User: The target is a four helix bundle protein from Gemmatimonadota.

Target sequence: MADFKKLRVWKKAHALALNADRVAASIRNAAHKPLRSQLNRAAMSIPTNIVEGRGKRTDRDFARYLGYALGSACELEYHIIVAHDVGAIPEPDFDALMRQVVDIKRMLHGLIDRLSEQ

Starting nanobody, numbered sequentially: QVQLQESGGGLVQAGGSLRLSCAASGSTSSINSMGWYRQAPGKEREQVAGIFATGITYYADSVKGRFTISRDNDTVYLQMNSLKPEDTAVYYCAASEDEYAVEREEYDYWGQGTQVTVSS

The two are predicted to dock like this:
Amino acid sequence: MADFKKLRVWKKAHALALNADRVAASIRNAAHKPLRSQLNRAAMSIPTNIVEGRGKRTDRDFARYLGYALGSACELEYHIIVAHDVGAIPEPDFDALMRQVVDIKRMLHGLIDRLSEQ
Amino acid sequence: QVQLQESGGGLVQAGGSLRLSCAASGSTSSINSMGWYRQAPGKEREQVAGIFATGITYYADSVKGRFTISRDNDTVYLQMNSLKPEDTAVYYCAASEDEYAVEREEYDYWGQGTQVTVSS
């Protein structure tokens, strides 16, 4: 039975999405509204793609959706960098989000690689 | 709780073969993926092979073509052929509730280990 809640990569992606939502909500400068929206969208897309992929019938389809999740993680990483460079988020939030997204990218890479060796 | 017990280790000459077994007991319905790790003295525990809930297998580069992981219900096996002295280590069975465990920290249960010694 497919249950995405048993996947550790999902648990971590879910935690990242919640932390990113909290950090995005603290961005109050109107000039940064598009950045806040893009950051939140990219962060939520990671666990969403993992969940959708887990619901697929084949490991090949699962790996494809994990690739989409990895792409969203790379997009989020860029948005976090921009948010830090323009002064929209403080250093502690930047550090925490960056650690989380890098860890998730590592986990996604490892899983995709193992599924692709078939 | 799940308990893992390895067996089949021992002393073998280079070029020889061994077959390790790992029997799981307890709440084994929670086991979804399994794997083998090894640790030589003074070195960090490293992955040898894994098997996902779906039956997909994967191997460390150092053992590809020589080692085969397989699973029968709650028992996982490691067939080790063409053994080399550098394969000398304590071999650990690991099991995870995650269907796709890859990284060491994703394994929930560990056996006590079985010694494999390959002499030249």
């Amino acid at each position: 039975m497919a249950d995405f809640k048993k996947l550790r990569v999902w648990k971590k992606a879910h935690a990242l999405a919640l932390n990113a939502d909290r950090v995005a909500a603290s961005i109050r400068n109107a000039a940064h509204k598009p950045l806040r929206s893009q950051l939140n969208r990219a962060a939520m897309s990671i666990p969403t793609n993992i969940v959708e992929g887990r619901g697929k019938r084949t490991d090949r389809d699962f790996a494809r959706y994990l690739g989409y999740a990895l792409g969203s993680a790379c997009e989020l990483e860029y948005h976090i960098i921009v948010a830090h460079d323009v002064g929209a988020i403080p250093e502690p939030d930047f550090d925490a989000l960056m650690r989380q997204v890098v860890d998730i990218k590592r986990m996604l890479h490892g899983l995709i690689d193992r599924l692709s060796e078939q | 709780q799940v308990q893992l017990q390895e067996s089949g280790g021992g002393l073998v000459q280079a070029g020889g073969s061994l077959r390790l077994s790992c029997a799981a007991s307890g709440s084994t319905s929670s086991i979804n993926s399994m794997g083998w790790y090894r640790q030589a003295p003074g070195k960090e525990r490293e992955q040898v092979a894994g098997i996902f809930a779906t039956g997909i297998t994967y191997y460390a580069d150092s053992v590809k073509g020589r080692f085969t992981i397989s699973r029968d219900n709650d028992t996982v096996y490691l067939q080790m052929n063409s053994l080399k002295p550098e394969d000398t280590a304590v071999y650990y069975c690991a099991a995870s509730e995650d269907e796709y465990a890859v990284e060491r920290e994703e394994y929930d249960y560990w056996g006590q280990g079985t010694q494999v010694t390959v002499s030249s």

Every effect here is computed from predicted structures, and none is confirmed by experiment.

Binder Phe52, in CDR2, rests against target Leu111, Arg114 and Leu115. Any predicted binding penalty from p.Phe52Tyr?

Advisor: Yes, a penalty, and the variant has no reliable placement on the target. The added hydroxyl may be hard to accommodate beside the greasy leucines. The starting design remains the parent sequence.

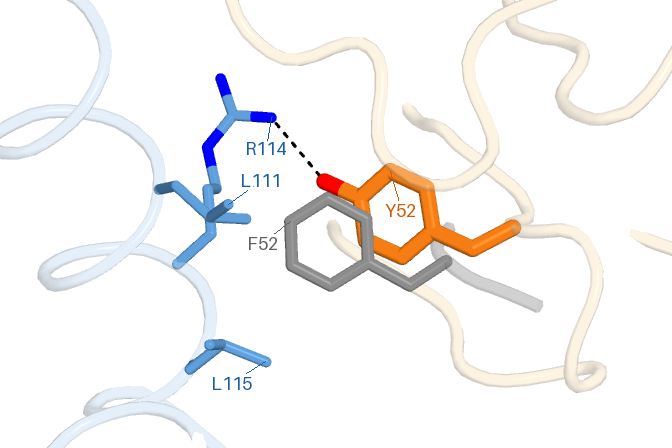
p.Phe52Tyr by target Leu111, Arg114 and Leu115, with the old side chain gray, the new one orange and target residues blue. These views use one predicted model apiece and draw its polar contacts as dashes; the text counts only contacts that most of the models share.

User: Binder Asn32, in CDR1, has no consistent target contact. Claim: p.Asn32Trp and the parent sequence are predicted to bind about equally. True or false?

Advisor: True, about equally. The tryptophan only grazes target Lys6, probably burying too little surface to matter. Asn32 stays.

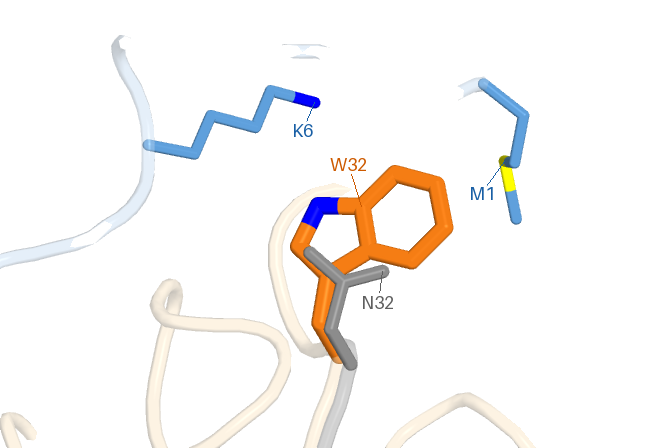
p.Asn32Trp near target Met1 and Lys6.

User: Binder Tyr58, in CDR2, lies against target Arg114, and Ser96, in CDR3, brushes target Arg8. Will p.Tyr58Gln/p.Ser96Glu let the binder engage more strongly in the model?

Advisor: No, less strongly, and its position becomes uncertain. Losing the ring against Arg114 may hurt, but either substitution could be responsible. Neither is kept.

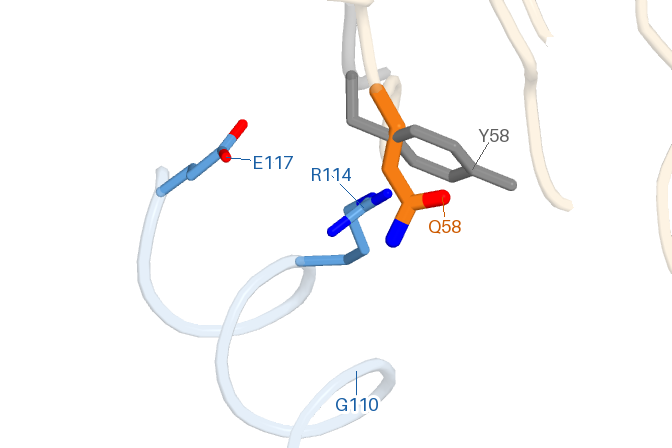
p.Tyr58Gln, overlaid on the earlier design's pose, by target Gly110, Arg114 and Glu117.

User: Binder Ile56, in CDR2, touches target Asp59 and Gln118. Any predicted penalty from p.Ile56Gln?

Advisor: None; it's a bonus. Gln56 hydrogen-bonds to the backbone of target Arg114, Leu115 and Glu117 and leans on Leu115, though binder Thr57 loses its backbone hydrogen bond to target Gln118. A polar side chain probably suits the exposed backbone at this helix end better than a hydrocarbon. This becomes the parent sequence.

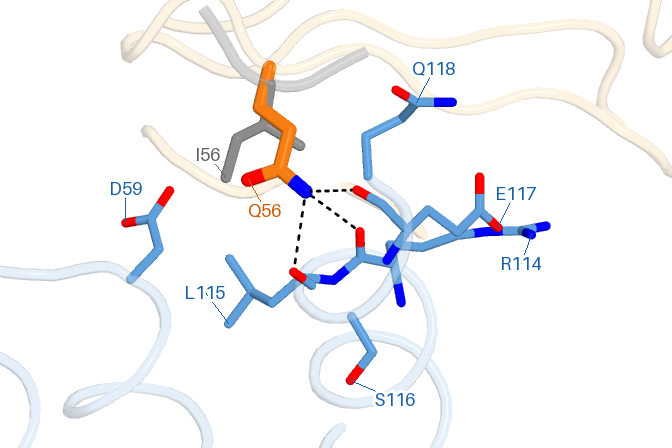
p.Ile56Gln by target Asp59 and the stretch from Arg114 to Gln118.

User: Binder Phe52 covers target Leu111, Arg114 and Leu115, while Glu99, in CDR3, forms a salt bridge with target Arg54. Claim: p.Phe52Met/p.Glu99Gln leaves predicted binding about equal. True or false?

Advisor: False; the variant is predicted to bind far worse, with no dependable pose. It gives up both a rigid ring and a charge pair, and their costs cannot be separated. Both are dropped.

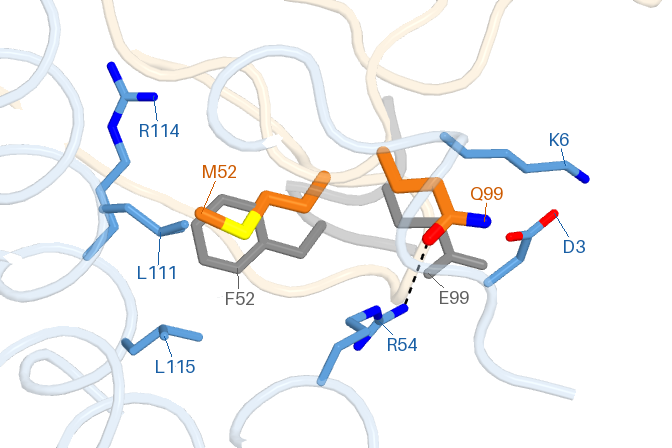
p.Phe52Met/p.Glu99Gln with target Arg54, Leu111, Arg114 and Leu115.

User: Back to binder Tyr58, against target Arg114. Is p.Tyr58His expected to strengthen engagement?

Advisor: No, it binds about as strongly in the model. His58 still lies on Arg114, and binder Val102 gains contact with target Gly110. A smaller flat ring apparently does the same job against the arginine. The parent sequence is unchanged.

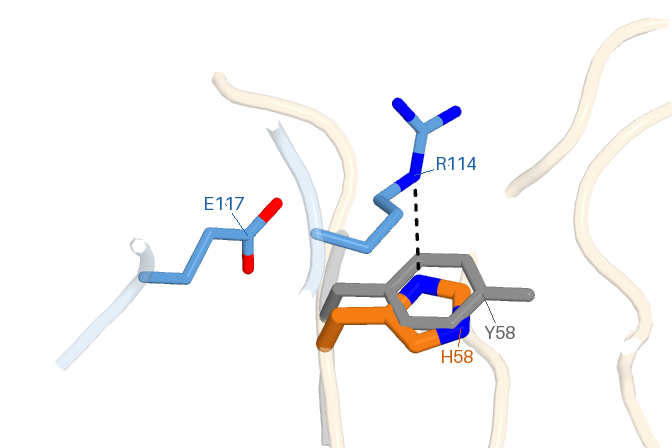
p.Tyr58His beside target Arg114 and Glu117.

User: At that same contact with target Arg114, any predicted penalty from p.Tyr58Arg?

Advisor: Yes, a large one, and the complex is no longer modelled with confidence. Replacing a ring with a flexible, positive side chain beside another arginine plausibly brings repulsion. It is discarded.

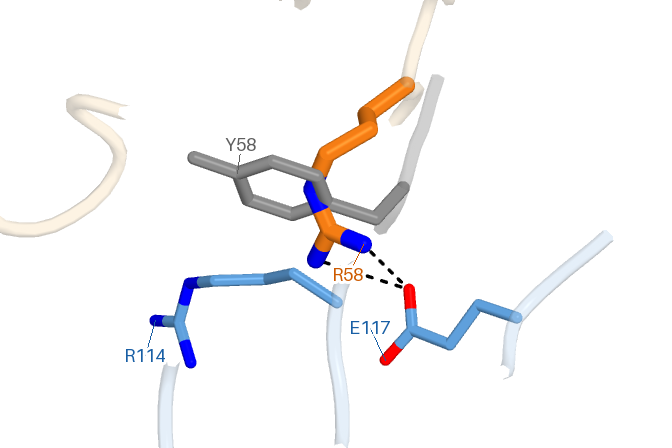
p.Tyr58Arg beside target Arg114 and Glu117.

User: Binder Glu103, in CDR3, makes a salt bridge with target Arg106. Claim: p.Glu103Trp and the parent sequence bind about equally in the model. True or false?

Advisor: False; the variant is predicted to bind far better. Trp103 spreads over target Arg106, Gly110 and Arg114 and hydrogen-bonds to the Arg106 backbone, while binder Val102 also reaches Gly110. Glycine has no side chain, so it likely leaves room for the broad indole to settle on the helix between the arginines. This is the new parent sequence.

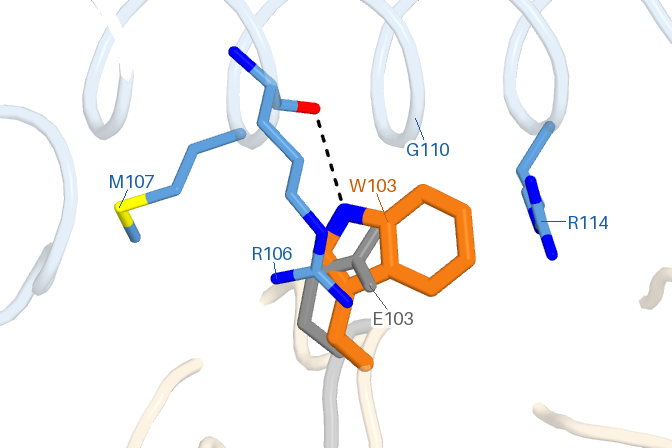
p.Glu103Trp with target Arg106, Met107, Gly110 and Arg114.

User: Binder Thr54, in CDR2, hydrogen-bonds to target Asp59. Will p.Thr54His give stronger predicted engagement?

Advisor: No, about as strong. His54 keeps that bond and presses against Asp59, but binder Tyr100 loses its own hydrogen bond to Asp59 and its contact with target Arg54. Gain and loss may cancel. Thr54 stays.

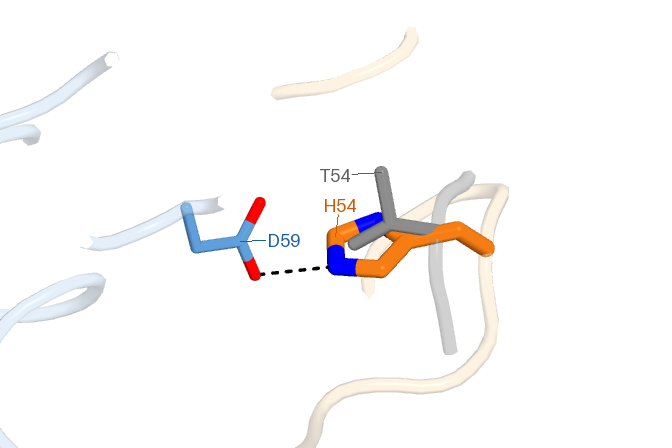
p.Thr54His next to target Asp59.

User: In CDR3, binder Glu97 has no stable target contact, and Val102 sits against target Gly110, Leu111 and Arg114. Any predicted penalty from p.Glu97Ile/p.Val102Tyr?

Advisor: Yes, a severe one, with no trustworthy pose. Tyrosine may be too bulky for the valine's space, or isoleucine may disturb the loop; the pair leaves this open. Neither carries forward.

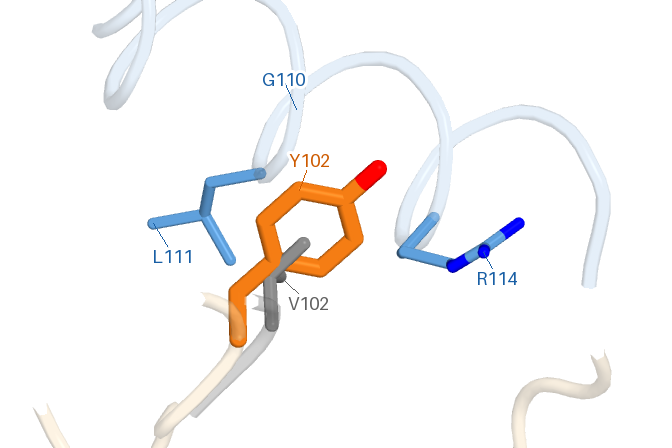
p.Val102Tyr by target Gly110, Leu111 and Arg114.

User: Binder Gln56 touches target Asp59 and Leu115 and hydrogen-bonds to the backbone of Arg114, Leu115 and Glu117. Claim: p.Gln56Thr leaves predicted binding about equal. True or false?

Advisor: False; the variant is predicted to bind better. Thr56 trades those backbone bonds for a hydrogen bond to Asp59, which binder Tyr100 now also rests against. Polarity again seems useful here, and a short side chain may cost less to hold in place than glutamine. This becomes the parent sequence.

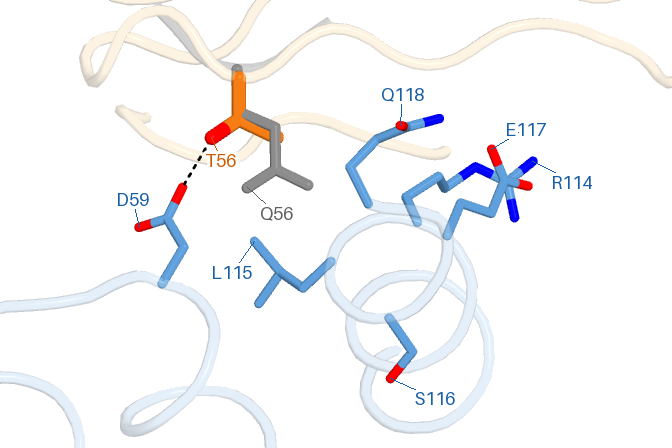
p.Gln56Thr by target Asp59 and the stretch from Arg114 to Gln118.

User: Binder Thr54 touches and hydrogen-bonds to target Asp59, and binder Glu106, in CDR3, lies along target Arg8. Will p.Thr54Asn/p.Glu106Tyr let the binder engage more strongly in the model?

Advisor: No, less strongly. Asn54 keeps the hydrogen bond. Tyr106 contacts target Arg8, Lys12 and Met107, hydrogen-bonding to Arg8 through the backbone and to target Asp103, and binder Asp98 gains contact with Arg8. However, binder Tyr100 loses its hold on Asp59. That loss, or removing a negative charge near Arg8, may outweigh the additions, but neither substitution can be singled out. Both are dropped.

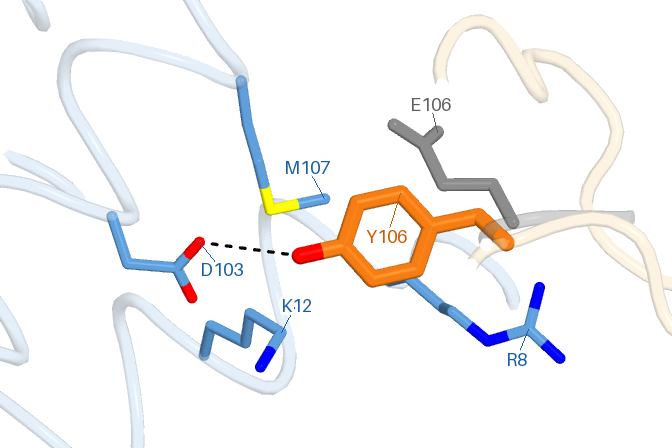
p.Glu106Tyr with target Arg8, Lys12, Asp103 and Met107.

User: Binder Glu105, in CDR3, forms a salt bridge with target Arg106. Any predicted penalty from p.Glu105Gln?

Advisor: Yes, a penalty. Gln105 hardly reaches Arg106. Since glutamine is nearly the same size but neutral, the charge is probably what counts. Glu105 stays.

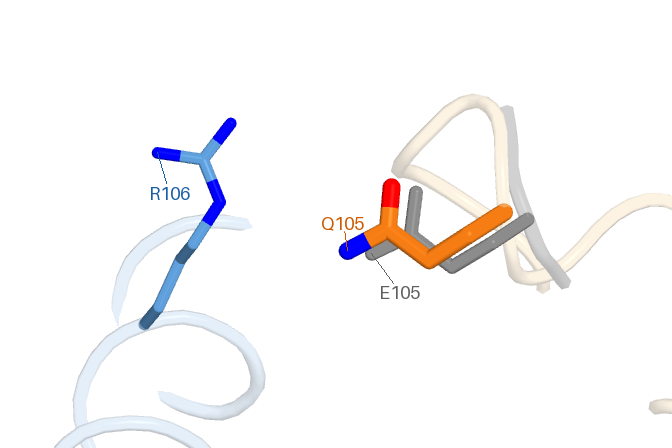
p.Glu105Gln near target Arg106.

User: Binder Glu106 lies along target Arg8. Claim: p.Glu106Asp and the parent sequence are predicted to bind about equally. True or false?

Advisor: False; the variant binds worse in the model. Asp106 still touches Arg8. Binder Trp103 gains contact with target Met107 but loses its bond to the target Arg106 backbone, and framework Lys64 loses its salt bridge with target Glu117. The shorter side chain may shift how the binder sits, though the local contact doesn't explain the drop. Glu106 stays.

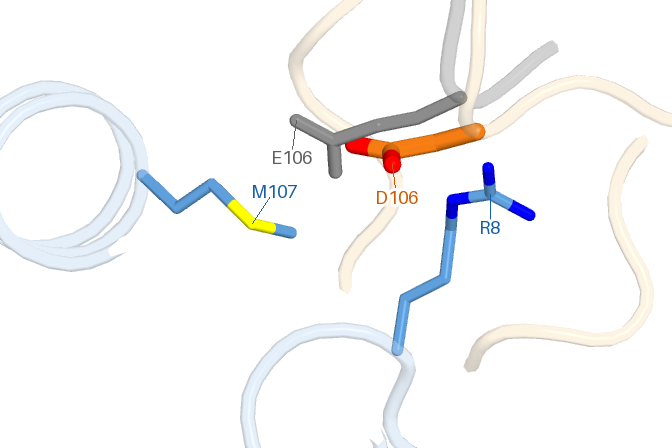
p.Glu106Asp by target Arg8 and Met107.

User: Binder Trp103 covers target Arg106, Gly110 and Arg114 and bonds to the Arg106 backbone. Is p.Trp103Asp expected to strengthen engagement?

Advisor: No, predicted binding is far weaker. Asp103 forms a salt bridge with Arg106, but the broad contact disappears, and binder Tyr100 loses touch with target Leu7. Both acids at this position trail tryptophan, suggesting that covering the helix matters more than pairing charges. Trp103 stays.

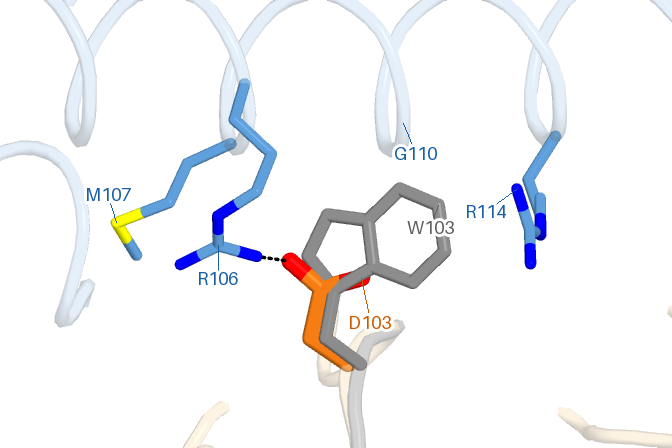
p.Trp103Asp with target Arg106, Met107, Gly110 and Arg114.

User: Binder Tyr58 rests on target Arg114, and Arg104, in CDR3, has no lasting target contact. Any predicted penalty from p.Tyr58His/p.Arg104Glu?

Advisor: None; it's a bonus. His58 keeps the Arg114 contact and Glu104 also has no steady partner, so contacts don't explain the gain. The charge reversal may suit this arginine-rich surface. Histidine alone made little difference, but that was in an earlier parent sequence, so the credit is uncertain. Both carry forward.

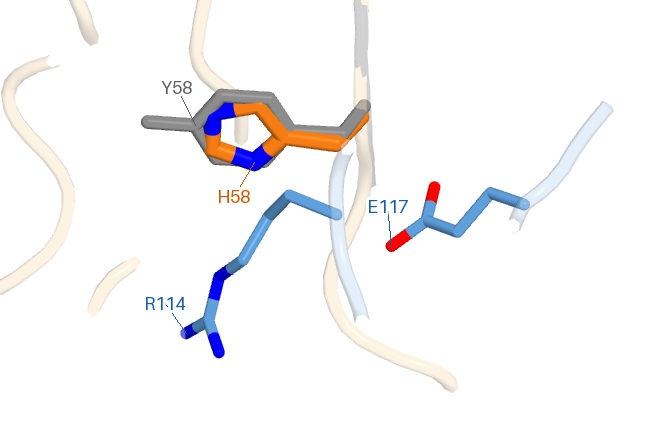
p.Tyr58His beside target Arg114 and Glu117.

User: Binder Phe52 contacts target Leu111, Arg114 and Leu115. Tyr100, in CDR3, nestles among target Leu7, Arg54, Asp59, Phe62, Leu111 and Leu115 and hydrogen-bonds to Asp59. Claim: p.Phe52Leu/p.Tyr100Gln leaves predicted binding about equal. True or false?

Advisor: False; the variant is predicted to bind far worse and cannot be placed reliably. Removing both rings probably leaves the hydrophobic patch poorly filled, though each one's share is unknown. The parent sequence stands.

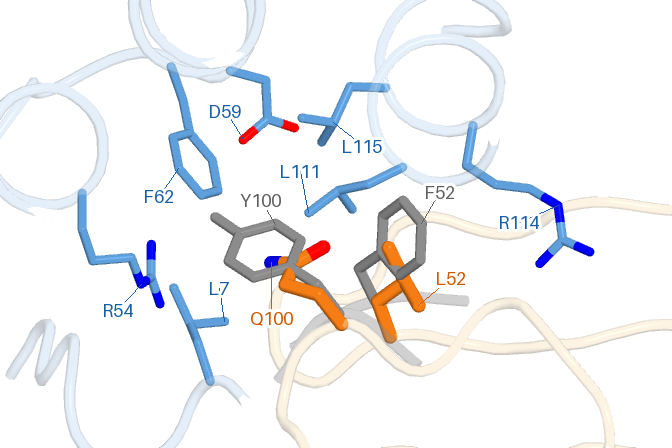
p.Phe52Leu/p.Tyr100Gln with target Leu7, Arg54, Asp59, Phe62, Leu111, Arg114 and Leu115.

User: Which design is best overall?

Advisor: The one carrying p.Ile56Thr/p.Tyr58His/p.Glu103Trp/p.Arg104Glu. It is predicted to bind far better than the starting nanobody, with a confidently modelled interface.

Final sequence: QVQLQESGGGLVQAGGSLRLSCAASGSTSSINSMGWYRQAPGKEREQVAGIFATGTTHYADSVKGRFTISRDNDTVYLQMNSLKPEDTAVYYCAASEDEYAVWEEEYDYWGQGTQVTVSS

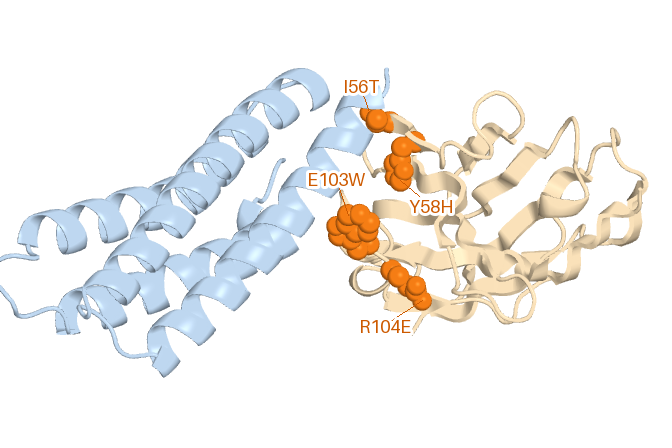
The final complex, with the target pale blue, the binder pale orange and side chains that differ from the start as orange spheres.

User: What does this target want from a binder?

Advisor: The predictions favor a snug hydrophobic center, with binder Phe52, Tyr100 and Val102 around target Leu111. Every variant altering them fares worse, although only p.Phe52Tyr does so alone. Beside them, the predictions favor tryptophan at binder 103 over target Gly110, and a flat ring, tyrosine or histidine, at binder 58 against target Arg114. Target Asp59 suits hydrogen-bond donors at binder 54 and 56, especially threonine at 56.

Around the rim, acids meet the target's arginines: binder Glu99 pairs with Arg54, Glu105 with Arg106, and Asp108 with Arg8, which Glu106 also touches. Glutamate at binder 104 may help from a distance.

The predictions argue against a hydroxyl on the ring at binder 52, arginine at 58, an acid at 103, neutralizing Glu105 and shortening Glu106.